# A Nanobody Meets a DOMON-like Domain, Mutation by Mutation

Our target is a DOMON-like domain-containing protein from Sphingomicrobium, and the binder is a nanobody.

Target sequence: MPIALTAHPDHPTDAVRGISVDLRGDEEGVALAYHLDGDLDRIKLPEMGTLRREDRLWRSTCFEMFLRHGNVGYREYNFAPDGRWSAYRFGSYRHARSNLPNRCSIVTARVEDGYTLSARVMGQGLAGHDIGLSVIVEEQDGTKSFWAVKHPPGKADFHNEACFALSGDDY

Starting nanobody, our first template: QVQLQESGGGLVQAGGSLRLSCAASGSISGFTAWTWYRQAPGKQREWVATMIGGWFIRYASSVEGRFTLSRDNAKNTVYLQMNSLKPEDTAVYYCNLKQQVGDYWGQGTQVTVSS

The predicted pose of the binder on its target:
């Protein structure tokens, strides 16, 4: 059953009707499929290019997964429409960032009135983790919306512990 | 380079069934998405079903519950089992394979459902 994301109320959009995520773990890693329903011509969704690790993906449309195991730091995975990805470990809230060795793969497709970005993270497990799922959508006019399972009070902040609202044991 | 060949189309009475196949030749590697589209005369191409990575499968609302997408990894082939066919399902059905590098299309197979 796909997980519905909620738009942050401070960043409304009429170009995106909804975002949902399928999430599954197996012995080889984690697979995700983000489905974006909306007016795709108004959204920045560049075509798939070469798969590569790159920083600062949040500057445009970006699909994300956060994982926390216990009370020691967390992981952030980012996937861009054009095949760029990043994988980070943080020692604490937004601090002590380092690259993870996990490899990521991305495939995208345009479907009925929608767009799917699917990602695979090799070597990542879900059991015992709290999970945050989020998407940043940039529109052609520069408007951004911020989508998450749960938002903290105030400004959008996907690193906030309140966003880690799912249990990996359920996936 | 990958080449796709659809097969399994034909003429069938309403309520009947068909099984479409899409076989890939050439090098297939990595994480993939297999998609079926269809196009009826005078209409725009319509998405039917997508399988990503062999586990995530989505269907258009018009076919959900009637069509089943499956894959045989050993044969690099996907299947679209179409049950309870309706005249509205009449179309040329196209297979699409997206890989990390490469976006491939078959030439299509005709499905005609008579009332």

Every structure here is computed, and so is the direction of every change in binding; no experiment has confirmed either. Residues are numbered sequentially along each chain, not by an antibody scheme.

## Step 1: Phe31Leu and Lys98Gln

We begin with two mutations together. Phe31, in the binder's CDR1, lays its ring against target residues Ser105, Ile106, Val107, Ser118, Ala119 and Arg120. Lys98, in CDR3, only grazes Val107, Thr108 and Ala109. Leucine keeps position 31 greasy but removes the ring; glutamine keeps position 98 polar but removes the charge.

The double mutant is a poorer predicted binder, so the template stays. The model offers no reliable placement for it, so we have no new contacts to read. Losing the broad aromatic surface at 31 may matter, but the pair can't be separated here.

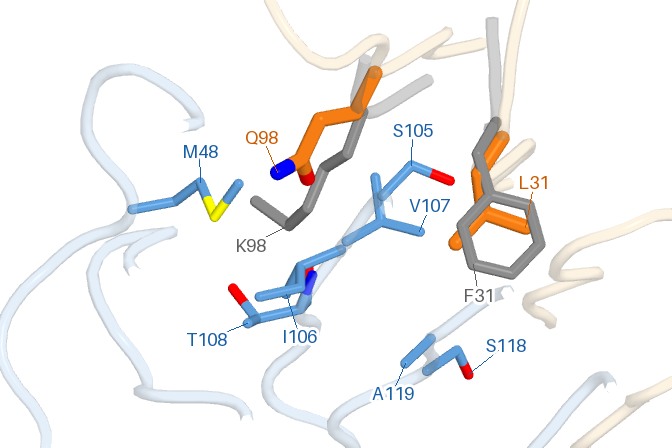
Close-up of Phe31Leu and Lys98Gln, old side chains gray, new ones orange and target residues blue, including Ser105, Val107 and Ser118. Only one of the repeated predictions is pictured each time, with dashes for its possible hydrogen bonds; a bond that most other predictions lack is treated as absent in the text.

## Step 2: Thr50Gly and Lys98Tyr

Thr50, in CDR2, sits lightly against the target's Val111. Lys98 is back from the template, with its slight touch on Val107, Thr108 and Ala109. Glycine strips position 50 of its side chain, while tyrosine gives 98 a large ring with a hydroxyl.

The result is predicted to bind about as tightly as the template, which we keep. Yet the binder now sits differently: Tyr98 rests on Leu51, Arg103 and Met122 and hydrogen-bonds to Trp85, while Gly50 just meets Val107. The new contacts may simply be offset by others lost in the move.

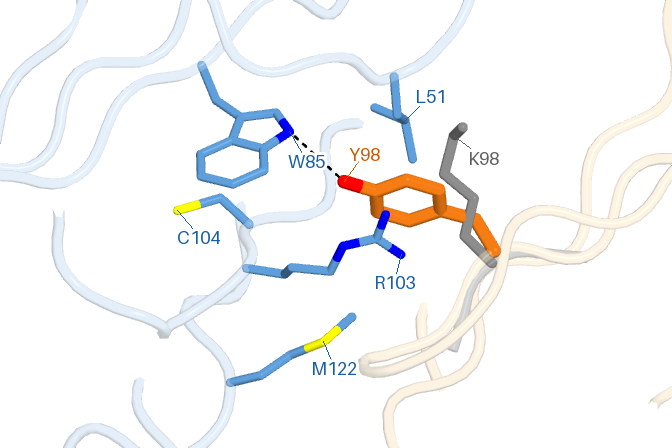
Close-up of Lys98Tyr, with the old binder laid onto the new pose and target residues Leu51, Trp85, Arg103, Cys104 and Met122.

## Step 3: Gln100Met

Gln100, in CDR3, does two jobs in the template: it rests on the target's Leu51, and its side chain hydrogen-bonds to the backbone of Ile106. Methionine is similar in length and greasier, but it has no amide.

It is a poorer predicted binder, and the template holds. No dependable pose comes with it. A likely reason is that methionine could still cover Leu51 but cannot replace the amide's hydrogen bond.

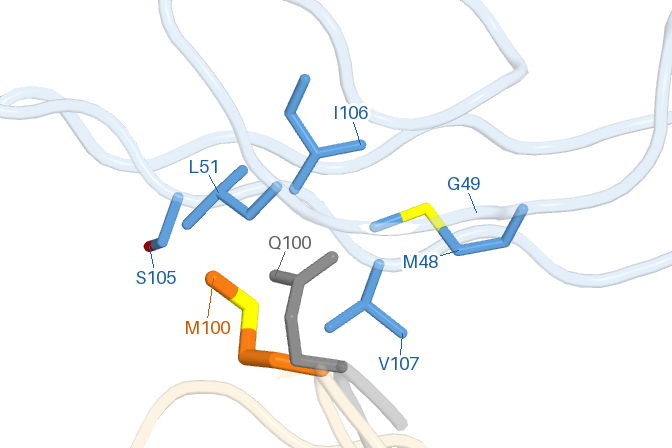
Close-up of Gln100Met, with target residues Met48, Gly49, Leu51, Ser105, Ile106 and Val107.

## Step 4: Arg58Ile

Now to Arg58, near the end of CDR2. In the template, still the starting design, it lies against the target's His35 and hydrogen-bonds to it. Isoleucine gives up the charge and that hydrogen bond for a compact, greasy side chain.

Arg58Ile is predicted to bind more tightly, and it becomes the new template. Ile58 turns to Val111 and Thr116. Nearby, Ile52 now also touches Val107 and Thr108, and Trp55 reaches Ala33. We can infer that a nonpolar side chain suits this patch better than a charged one.

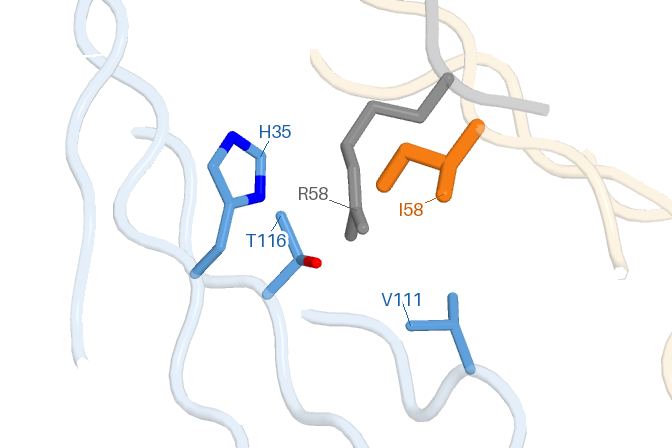
Close-up of Arg58Ile, with target residues His35, Val111 and Thr116.

## Step 5: Ile52Pro

Ile52 is in the middle of CDR2, set against the target's Val107, Thr108, Thr116 and Ser118. Proline is also nonpolar, but smaller, and its ring restricts the backbone.

This one is a far poorer predicted binder, and the template is unchanged. The model can't place the variant with confidence. Perhaps the smaller side chain fills the site less well, or the stiffer backbone disturbs the loop; the prediction doesn't say which.

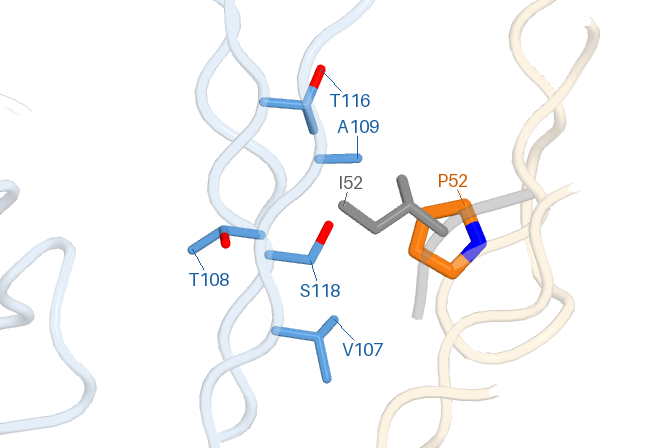
Close-up of Ile52Pro, with target residues Val107, Thr108, Ala109, Thr116 and Ser118.

## Step 6: Phe31Ile

We return to Phe31, this time alone. Its ring still covers Ser105, Ile106, Val107, Ser118, Ala119 and Arg120. Isoleucine is greasy too, but branched and without a ring.

It is predicted to bind much more weakly, so phenylalanine remains in the template. Again there is no trustworthy pose. With no second mutation to share the blame, the loss belongs to position 31, and it fits the idea that a plain aliphatic side chain is a poor stand-in for the ring.

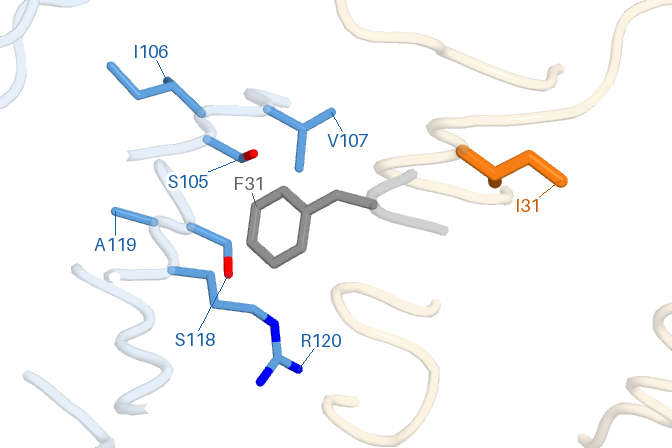
Close-up of Phe31Ile, laid onto the earlier design's pose, with target residues Ser105, Ile106, Val107, Ser118, Ala119 and Arg120.

## Step 7: Phe56Ser and Lys98Ile

Phe56, in CDR2, presses on the target's Asp22, Ala33 and His35. Lys98, in CDR3, brushes Val107 and Thr108. Serine makes position 56 small and polar; isoleucine makes 98 uncharged and greasy.

Together they make a far poorer predicted binder, and the template stands. Neither new residue gets a dependable placement. The missing ring at 56 is a reasonable suspect, given how much more Phe56 touches, but this step alone cannot convict it.

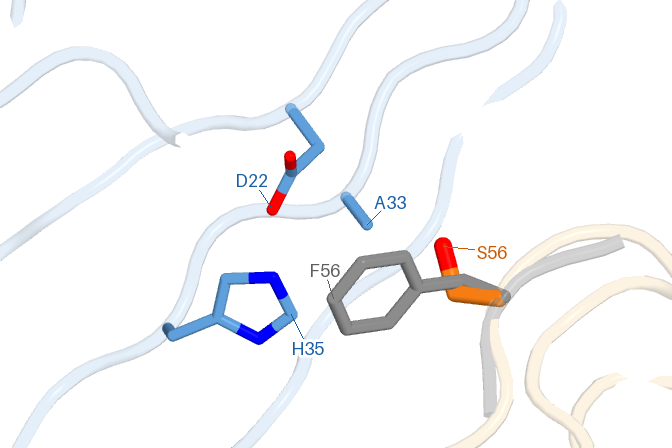
Close-up of Phe56Ser, laid onto the earlier design's pose, with target residues Asp22, Ala33 and His35.

## Step 8: Thr50Arg

Thr50 sits in CDR2 with light contact to the target's Ala109 and Val111. Arginine is much longer, and positively charged.

Thr50Arg is predicted to bind far more weakly, so the template doesn't move. Here we do get a pose, and it is instructive. Arg50's side chain gains a hydrogen bond to the backbone of Thr108, and the binder's Thr32 picks up contacts with Ser105 and Arg120. But the binder shifts, and Phe31 loses Ser105, Ile106 and Val107. The bulk of arginine probably forces that trade.

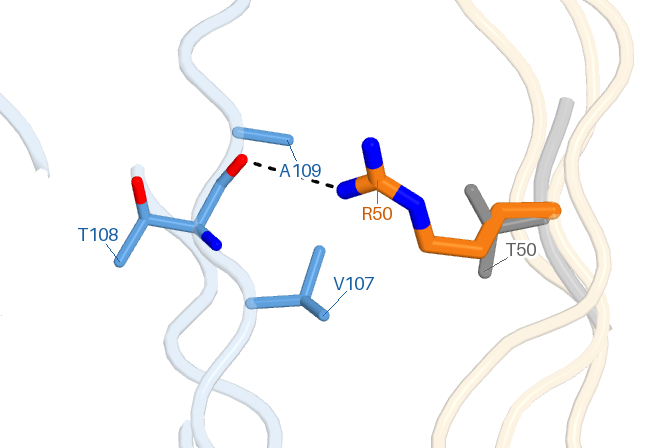
Close-up of Thr50Arg, with the old binder laid onto the new pose and target residues Val107, Thr108 and Ala109.

## Step 9: Thr32Ile

Thr32 is Phe31's neighbor in CDR1, and in the template it makes only slight contact with the target's Val107. Isoleucine is similar in shape but swaps the hydroxyl for more greasy surface.

The prediction is far weaker binding, and threonine stays. There is no reliable pose, and so small a contact doesn't explain so large a loss.

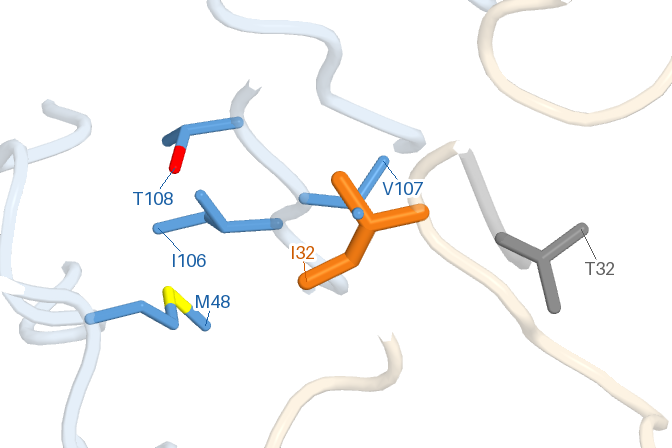
Close-up of Thr32Ile, laid onto the earlier design's pose, with target residues Met48, Ile106, Val107 and Thr108.

## Step 10: Phe56Asp

Phe56 comes up again, now on its own, still against Asp22, Ala33 and His35. Aspartate is small and negatively charged.

It is a far poorer predicted binder, and the template keeps its phenylalanine. The pose is not trustworthy. Serine and aspartate both lack the ring, which is the simplest reading of the two results at this position.

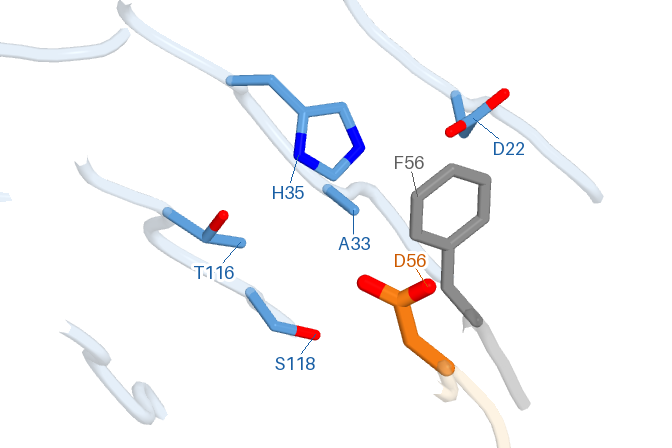
Close-up of Phe56Asp, with target residues Asp22, Ala33, His35, Thr116 and Ser118.

## Step 11: Trp55Lys

Next door in CDR2, Trp55 spreads over the target's Asp22, Leu23, Arg24, Ala31, Leu32 and Ala33. Lysine is long and flexible, with a positive charge and no ring.

Trp55Lys is predicted to bind much more weakly, and the template is retained. No confident placement emerges for Lys55. Its slim chain probably can't replace the wide aromatic surface of tryptophan.

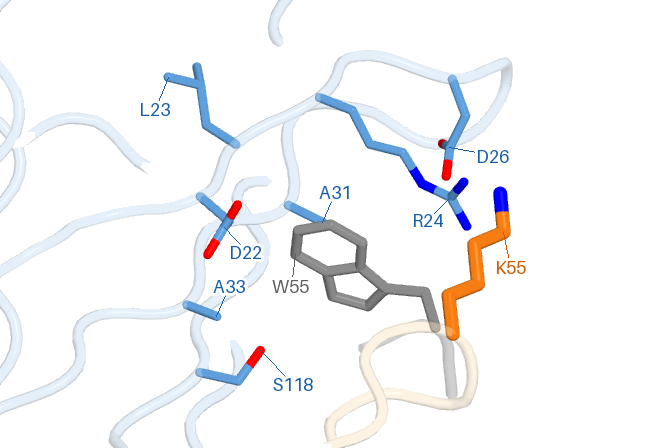
Close-up of Trp55Lys, laid onto the earlier design's pose, with target residues including Asp22, Arg24, Ala31 and Ala33.

## Step 12: Phe31Tyr

Back to CDR1, where Phe31 covers the same six residues, from Ser105 to Val107 and Ser118 to Arg120. Tyrosine keeps the ring and adds a hydroxyl.

This is a better predicted binder, and Tyr31 enters the template beside Ile58. All six contacts persist, and the side chain now hydrogen-bonds to Ser118 and to the backbone of Ala119. Those added polar contacts are the likely gain.

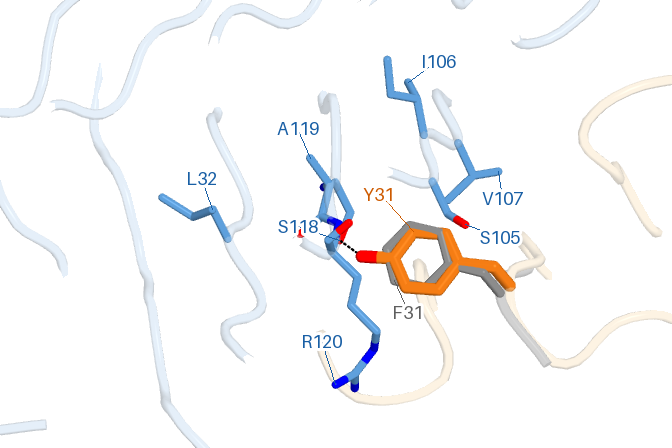
Close-up of Phe31Tyr, with target residues Leu32, Ser105, Ile106, Val107, Ser118, Ala119 and Arg120.

## Step 13: Tyr31Asn

The same position, from the new template: Tyr31 has its ring contacts plus hydrogen bonds to Ser118 and the backbone of Ala119. Asparagine is smaller, with no ring, but carries an amide.

Tyr31Asn is predicted to bind more tightly still, and becomes the template. Asn31's side chain hydrogen-bonds to Ser105 and Ser118, to both their side chains and backbones, and touches Val107. Trp55 loses a hydrogen bond to Ser118. Apparently the ring is dispensable when a polar group takes up the hydrogen bonding, which leucine and isoleucine cannot do.

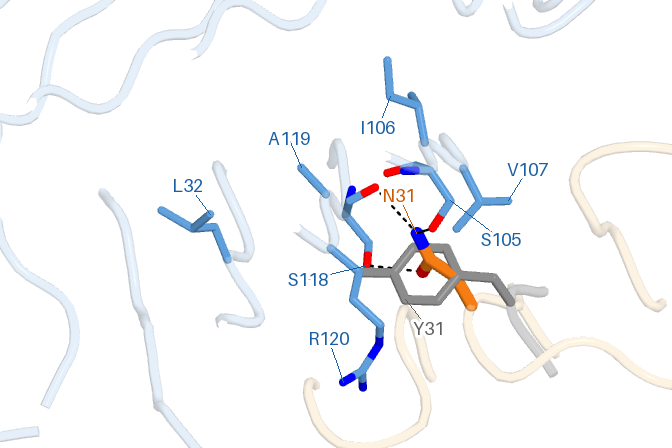
Close-up of Tyr31Asn, with target residues Leu32, Ser105, Ile106, Val107, Ser118, Ala119 and Arg120.

## Step 14: Trp34Arg

Trp34 lies at the far end of CDR1 and has no steady contact with the target. Arginine replaces a large ring with a long, charged chain.

The mutant is a far poorer predicted binder, and the template stays put. It has no reliable pose, and target contacts can't account for the loss. Trp34 may instead support the binder's own fold.

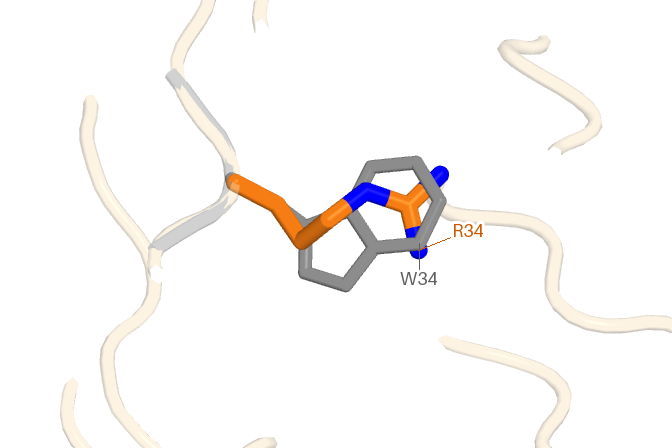
Close-up of Trp34Arg, laid onto the earlier design's pose, with no target residue close enough to be drawn.

## Step 15: Ile58Leu and Val101Gly

Ile58, in CDR2, touches the target's Val111 and Thr116. Val101, in CDR3, has no steady target contact. Leucine rearranges the same greasy bulk at 58; glycine removes the side chain at 101.

The pair is a better predicted binder, and both mutations are carried forward. Leu58 keeps Val111 and Thr116 and adds His35, while Phe56 lets go of Thr116. Gly101 still has no steady contact. Leu58's extra reach is a plausible cause, but glycine's share is unknown.

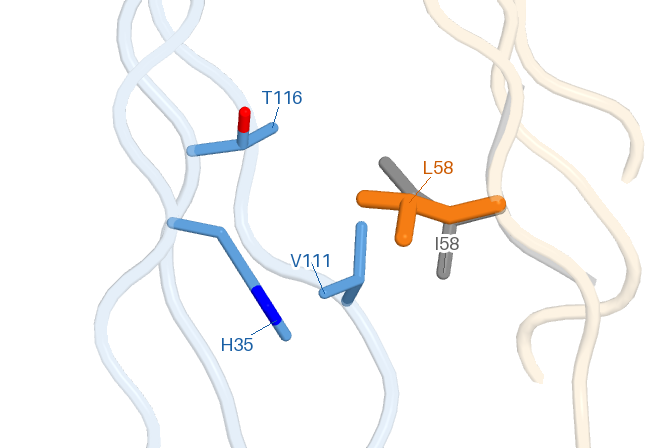
Close-up of Ile58Leu, with target residues His35, Val111 and Thr116.

## What this target wants

That last template is the best design overall, with Phe31Asn, Arg58Leu and Val101Gly relative to the start. It is predicted to bind far more tightly than the starting nanobody.

Final nanobody: QVQLQESGGGLVQAGGSLRLSCAASGSISGNTAWTWYRQAPGKQREWVATMIGGWFILYASSVEGRFTLSRDNAKNTVYLQMNSLKPEDTAVYYCNLKQQGGDYWGQGTQVTVSS

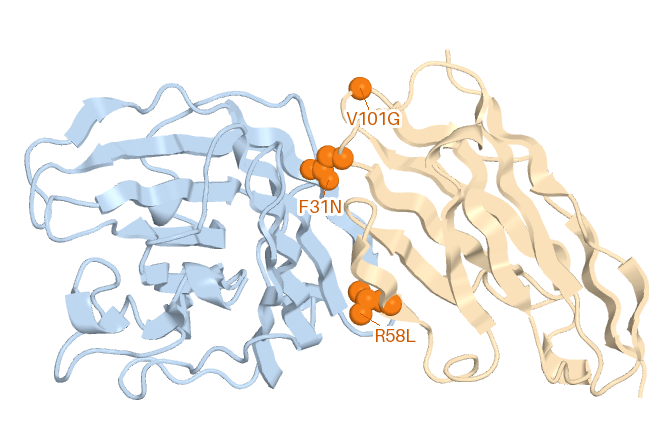
The whole final complex, target pale blue and binder pale orange, with the side chains that differ from the start as orange spheres.

The predictions favor a CDR2 that is greasy and broad. Trp55 covers the strand residues Asp22 to Arg24 and Ala31 to Ala33, and Phe56 adds Asp22 and Ala33. Keep large rings at both: lysine at 55 and aspartate at 56 each fare far worse. Ile52 fits among Val107, Thr108 and Thr116 to Ser118, where proline is a poor choice. Position 58 wants a nonpolar side chain against Val111 and Thr116; isoleucine beats arginine, and leucine looks better still, though it was tested only alongside Val101Gly.

Position 31 wants hydrogen bonding to Ser105 and Ser118. Asparagine is favored over tyrosine, and tyrosine over phenylalanine; avoid isoleucine, and probably leucine. At position 100, glutamine is favored over methionine, and in the final model it still rests on Leu51.

Some positions call for caution despite few contacts. Arginine at 50, isoleucine at 32 and arginine at 34 all carry large predicted losses. Lys98 was never changed alone, so its own role stays open. Trp47, against Val111 and Glu112, and Ser61, hydrogen-bonded to Glu112, also belong to the final interface, but neither was tested.